The target is 3-hydroxyacyl-CoA dehydrogenase from Actinomycetes bacterium.

Target sequence: MSHTVLTSPAEDPAEPEKLTSIDAREHFERQFTPTSLLPDPATFAMNLTRRTIEVLQGARDVTQIARWVTDDVYFSLLDQINARTRKMSLIAPGAKPRTLRNFTLTTVKISEPREGIIEACVMVSGSRRCRAVALRLEGLDNRWRASSFALL

Starting minibinder sequence: VSFAERGDYRVFVFRNPSSEDELYENVKRIADGEEEVVTVDGEEYRREDIRAAARLALRFLEERRQ

The predicted pose of the binder on its target:
Amino acid sequence: MSHTVLTSPAEDPAEPEKLTSIDAREHFERQFTPTSLLPDPATFAMNLTRRTIEVLQGARDVTQIARWVTDDVYFSLLDQINARTRKMSLIAPGAKPRTLRNFTLTTVKISEPREGIIEACVMVSGSRRCRAVALRLEGLDNRWRASSFALL
Amino acid sequence: VSFAERGDYRVFVFRNPSSEDELYENVKRIADGEEEVVTVDGEEYRREDIRAAARLALRFLEERRQ
Repeated sequence: MSHTVLTSPAEDPAEPEKLTSIDAREHFERQFTPTSLLPDPATFAMNLTRRTIEVLQGARDVTQIARWVTDDVYFSLLDQINARTRKMSLIAPGAKPRTLRNFTLTTVKISEPREGIIEACVMVSGSRRCRAVALRLEGLDNRWRASSFALL
Repeated sequence: VSFAERGDYRVFVFRNPSSEDELYENVKRIADGEEEVVTVDGEEYRREDIRAAARLALRFLEERRQ
């Protein structure tokens, strides 16, 4: 896995003044990416929701979605996974990992309060259950990243 | 919405909803309530960490009802 700095080495020789500006940036500043340069946000929200629920069910490794969530969301998910594992070991010692529960994403609603910021709600249907996922997407460094994710 | 007392504070425990009406009421309580800690599907959250998400969901759920 490569971690590239914000400046691309020698891949953008036609813009020397922009390279100087980029070099002055701190590592905590991210390049904002407009929605028009990114995948369809509704499709992305649904796909991320499916994969994140699979993570919470134990069917998908949280590292597989790491690049699509902020660090805060990633560590929140990891804390939830670890807490669930500890709880299950106390309640049902020696039990097999949770079997996958079937679920369907039925509806996604989005709004774009400003360019590159998406608010989304995904309806999740399962056996005898009706839940919703609320998420916020931000266009940063040429990708959508969820800066908020809550399964309600 | 279920309610339980534990130690020196009140904890609202939300079971998984079985209908959109129950989901709406749970989300509304999270968004508008005053409890510092809520439990959703057995997971504890500080309300400040989940309230914004709940308010977002509430907006869309209200749109679905009208």

All structures and effects on binding described here are computational predictions, not measurements.

The first variant, L61V, is predicted to weaken binding greatly relative to the starting design. Leu61, in the binder's second helix, rests against target Met123, whereas valine makes no persistent contact. The shorter side chain probably cannot reach the methionine, and its β-branching is less suited to a helix. The starting design remains the incumbent, the best design so far and the basis of each comparison.

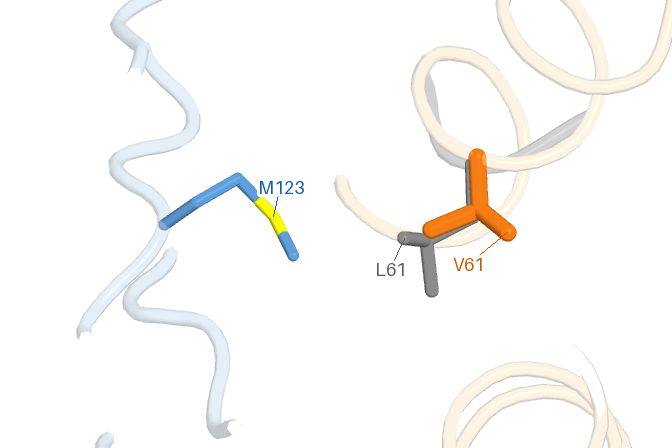
L61V beside target Met123, with the old side chain in gray, the new one in orange and target residues in blue. Each close-up shows one of several predicted models, with close polar atoms joined by dashes; the description keeps to bonds found in a majority of the models.

F60M is disfavored by the calculation. In the second helix, binder Phe60 covers target Lys109, Ile110, Ala120 and Cys121. Methionine trades Ile110 and Ala120 for target Val108 and Met123. The salt bridge from binder Arg59 to target Glu119 disappears, while another forms from binder Glu63 to target Lys109. A flat ring may fit these strands better than a flexible chain.

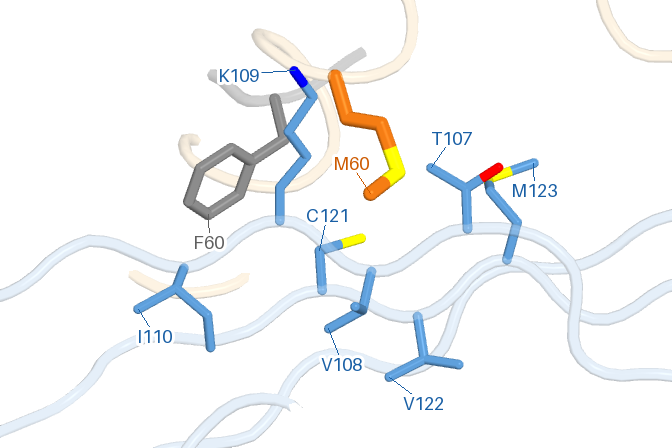
F60M with target Val108, Lys109, Ile110, Cys121 and Met123.

The double mutation I30P/L56M is predicted to be strongly deleterious. In the incumbent, Ile30 of the first helix grazes target Leu152, and Leu56 of the second lies against target Glu119 and Ala134. The variant cannot be placed reliably on the target, so its contacts are unknown. Proline may disrupt the first helix, but the two effects cannot be separated.

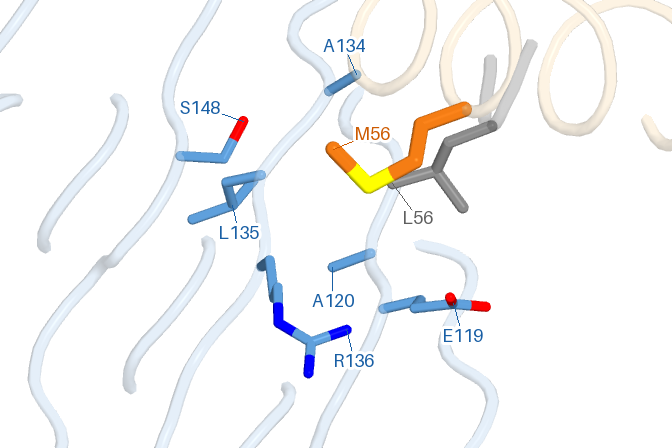
L56M, superimposed on the incumbent's pose, near target Glu119 and Ala134.

The calculation strongly disfavors L23Q/R64Y. Like the leucine it replaces in the first helix, Gln23 contacts target Cys130 and Arg131, and it adds a hydrogen bond to the backbone of target Leu152. In the second helix, Tyr64 meets target Thr107 where arginine met Met123. The backbone hydrogen bond between binder Pro17 and target Cys130 is lost. Burying a polar amide and leaving Met123 could each contribute.

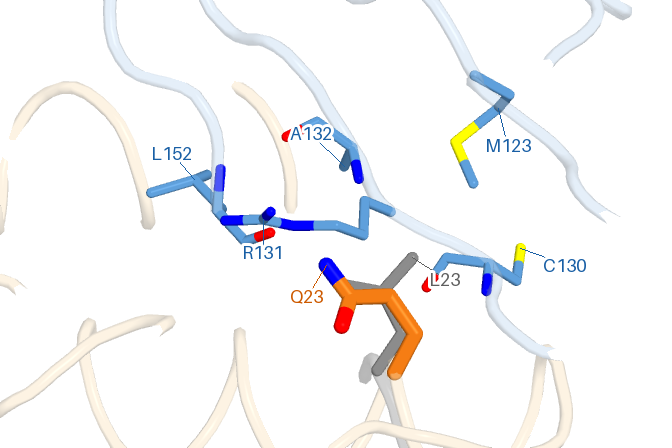
L23Q among target Cys130, Arg131, Ala132 and Leu152.

E43V is predicted to strengthen binding and becomes the incumbent. Glu43, on the binder's third strand, only brushes target Gln80, Ala83 and Arg84, whereas valine settles against Gln80. Valine suits a β-strand and may offer this target helix a compact surface without the cost of desolvating a charge.

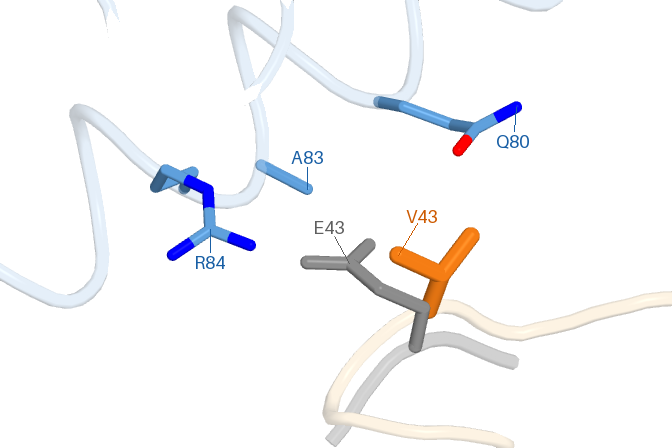
E43V facing target Gln80, Ala83 and Arg84.

Added to E43V, S19T/A53S is favored by the calculation, and both mutations are carried forward. Before and after, binder loop residue 19 makes only marginal contact with target Cys130, as does second-helix residue 53 with target Ala134, Ser148, Ala150 and Leu152. A hydrogen bond from binder Tyr45 to target Gln80, seen in the starting design, reappears. The mutated residues' own contacts do not explain the gain, and neither can be credited alone.

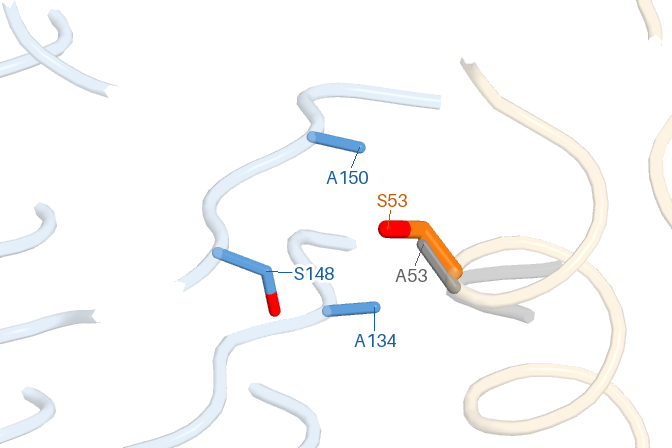
A53S opposite target Ala134, Ser148 and Ala150.

Y45F/F60Y is predicted to be neutral against this new incumbent and is not retained. On the third strand, Phe45 still touches target Gln80 but lacks the hydroxyl that bonded to it. Binder Tyr60 stays against target Lys109, Ala120 and Cys121, adding hydrogen bonds to target Ser111 and the backbones of Ser111 and Glu119. The changes may offset each other, or each may matter little.

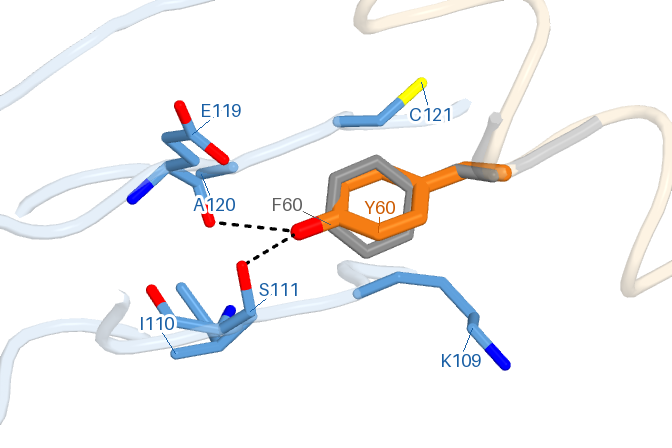
F60Y with target Lys109, Ser111, Glu119, Ala120 and Cys121.

L23A is predicted to weaken binding. Binder Leu23 spans target Cys130, Arg131 and Ala132, but alanine reaches only Cys130. Among other shifts, binder Pro17 loses its backbone bond to Cys130, while binder Asn26 gains a hydrogen bond to the backbone of target Leu152. Leucine's bulk appears to help seat the first helix and the preceding loop.

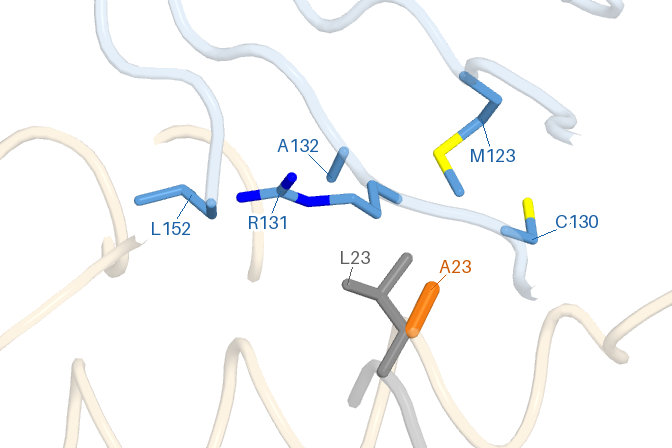
L23A beside target Cys130, Arg131 and Ala132.

The calculation is indifferent to P17S, and the incumbent stands. This binder loop residue bonds to target Cys130 backbone to backbone, and serine preserves the interaction, which probably explains the tolerance despite some rearranged contacts elsewhere.

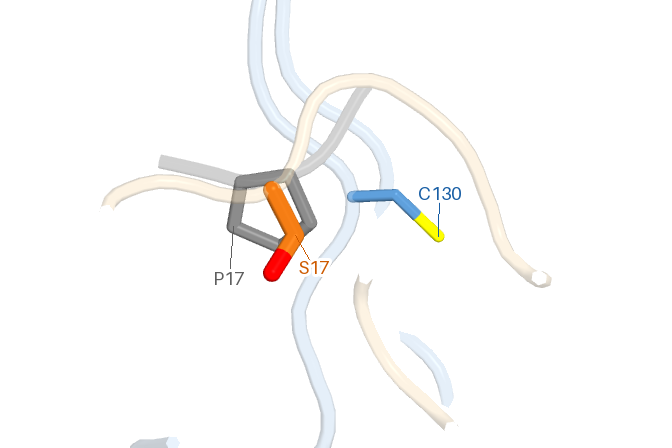
P17S next to target Cys130.

F3V/V40Y is predicted to be deleterious. Binder loop residue 3 has no lasting target contact in either form. On the second strand, Tyr40 keeps valine's contact with target Leu152 and adds a hydrogen bond to its backbone. However, binder Asp41 and Ile50 no longer pack against target Arg131 and Ala150, respectively. The larger ring may displace its neighbors, although an effect of F3V on the fold is not excluded.

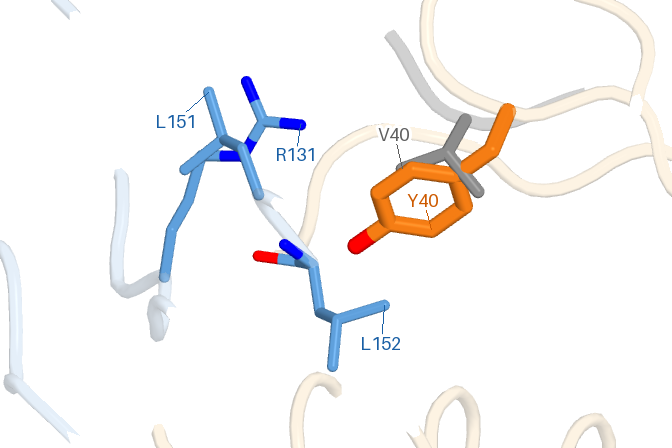
V40Y near target Arg131, Leu151 and Leu152.

For R64M the predicted effect is neutral, and the mutation is not kept. Binder Arg64 lies against target Met123 and hydrogen-bonds to target Thr107. Methionine gives up the bond but retains Met123 and reaches target Lys109, suggesting that a long nonpolar chain can serve as well as arginine here.

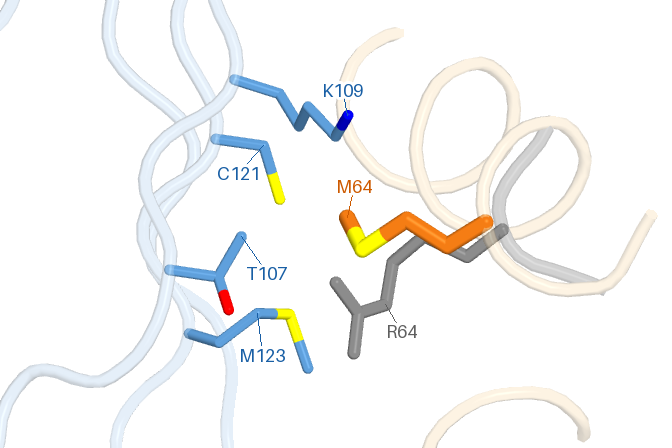
R64M with target Thr107, Lys109 and Met123.

L61E is strongly disfavored by the calculation. Glutamate scarcely reaches target Met123, the partner of binder Leu61, and binder Arg64 loses that contact too. Together with L61V, this suggests that the position needs both hydrophobicity and sufficient length.

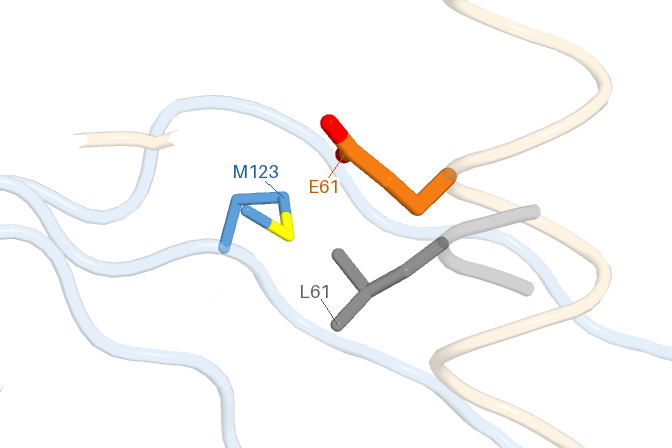
L61E beside target Met123.

S53R is predicted to weaken binding. Where binder Ser53 only skims the surface, arginine lies along target Ser148, Phe149 and Ala150 and bonds to the Phe149 backbone. Meanwhile, binder Tyr45 loses its bond to target Gln80, and binder Ile50 leaves Ala150. A long, charged side chain may crowd a site that accommodates alanine or serine.

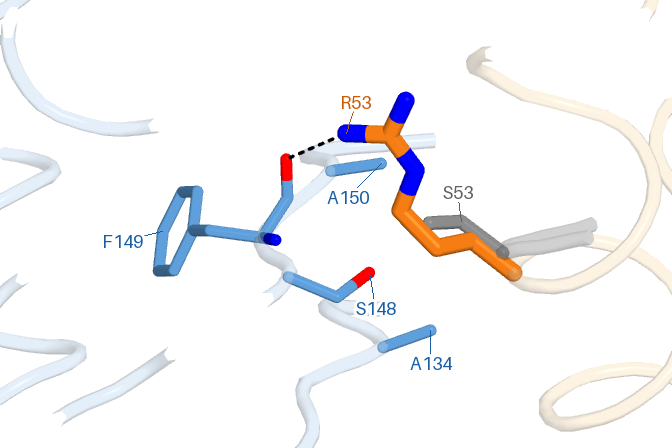
S53R opposite target Ala134, Ser148, Phe149 and Ala150.

The calculation disfavors V40Y/D49E. Binder Tyr40 contacts target Leu152, as valine does, and second-helix residue 49 has no stable target partner before or after. Packing is again lost between binder Asp41 and target Arg131, and between binder Ile50 and target Ala150. The recurrence points toward V40Y, although neither variant isolates it.

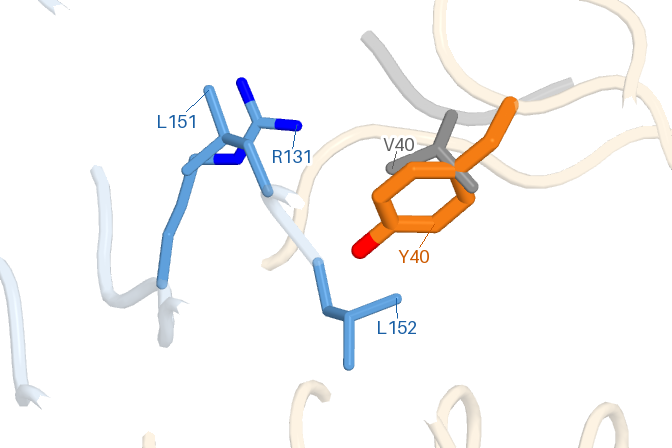
V40Y in the V40Y/D49E variant, with target Arg131, Leu151 and Leu152.

L23F/V43E is predicted to be highly deleterious. Binder Phe23 keeps leucine's partners and adds target Met123 and Leu152, while the return to Glu43 loosens the contact with target Gln80. Binder Ile50 and Arg64 disengage from target Ala150 and Met123, respectively. Undoing a favored mutation probably contributes, but this variant cannot apportion the loss.

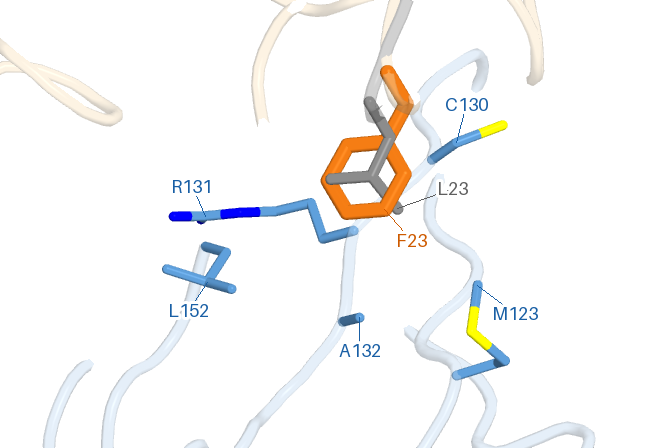
L23F in the L23F/V43E variant, among target Met123, Cys130, Arg131, Ala132 and Leu152.

L23F alone is predicted to weaken binding greatly, so it suffices for a large loss. The ring adds target Leu152 to leucine's contacts with Cys130, Arg131 and Ala132, but binder Arg64 again leaves target Met123. Phenylalanine may be too bulky for a site that alanine underfills.

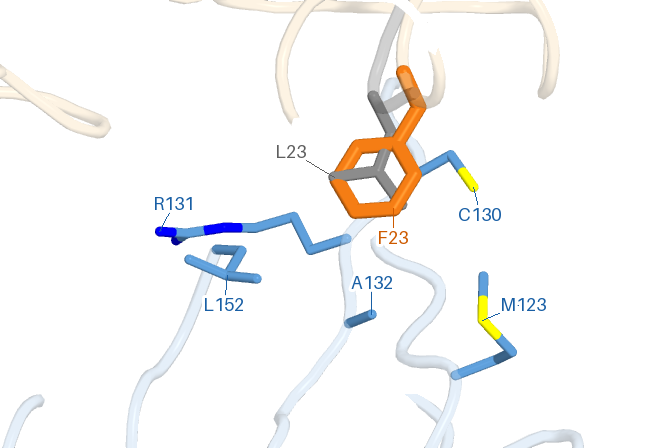
The single mutation L23F among target Met123, Cys130, Arg131, Ala132 and Leu152.

The best design overall carries S19T/E43V/A53S. The calculation strongly favors it over the starting design, and its interface is predicted with confidence.

Final sequence: VSFAERGDYRVFVFRNPSTEDELYENVKRIADGEEEVVTVDGVEYRREDIRASARLALRFLEERRQ

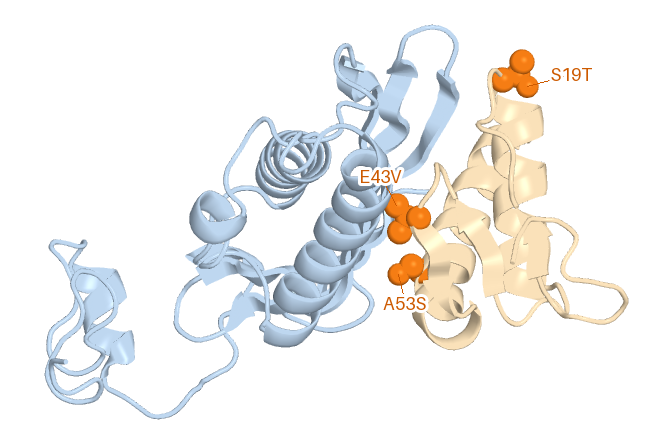
The final complex, with the target in pale blue, the binder in pale orange and side chains that differ from the start as orange spheres.

The predictions favor a binder that lays closely fitted hydrophobic side chains across the target's strands: leucine at position 23 against target Cys130 to Ala132, an aromatic ring at 60 over target Lys109, Ala120 and Cys121, and leucine at 61 against target Met123. Valine is preferred to glutamate at 43, beside target Gln80, and compact residues appear best at 53 and probably 40. Around these, the modelled interface includes salt bridges from binder Asp41 to target Arg84, Arg129 and Arg131 and from binder Arg59 to target Glu119, though neither binder residue is tested by mutation. Binder position 17 accepts serine with its backbone bond intact, and 64 accepts methionine with its Met123 contact intact.

The predictions argue against alanine or phenylalanine at 23, methionine at 60, a shorter or acidic residue at 61 and arginine at 53. Less directly, they argue against tyrosine at 40 and proline within the first helix. New contacts at a mutated position often bring no predicted benefit when established ones are lost elsewhere.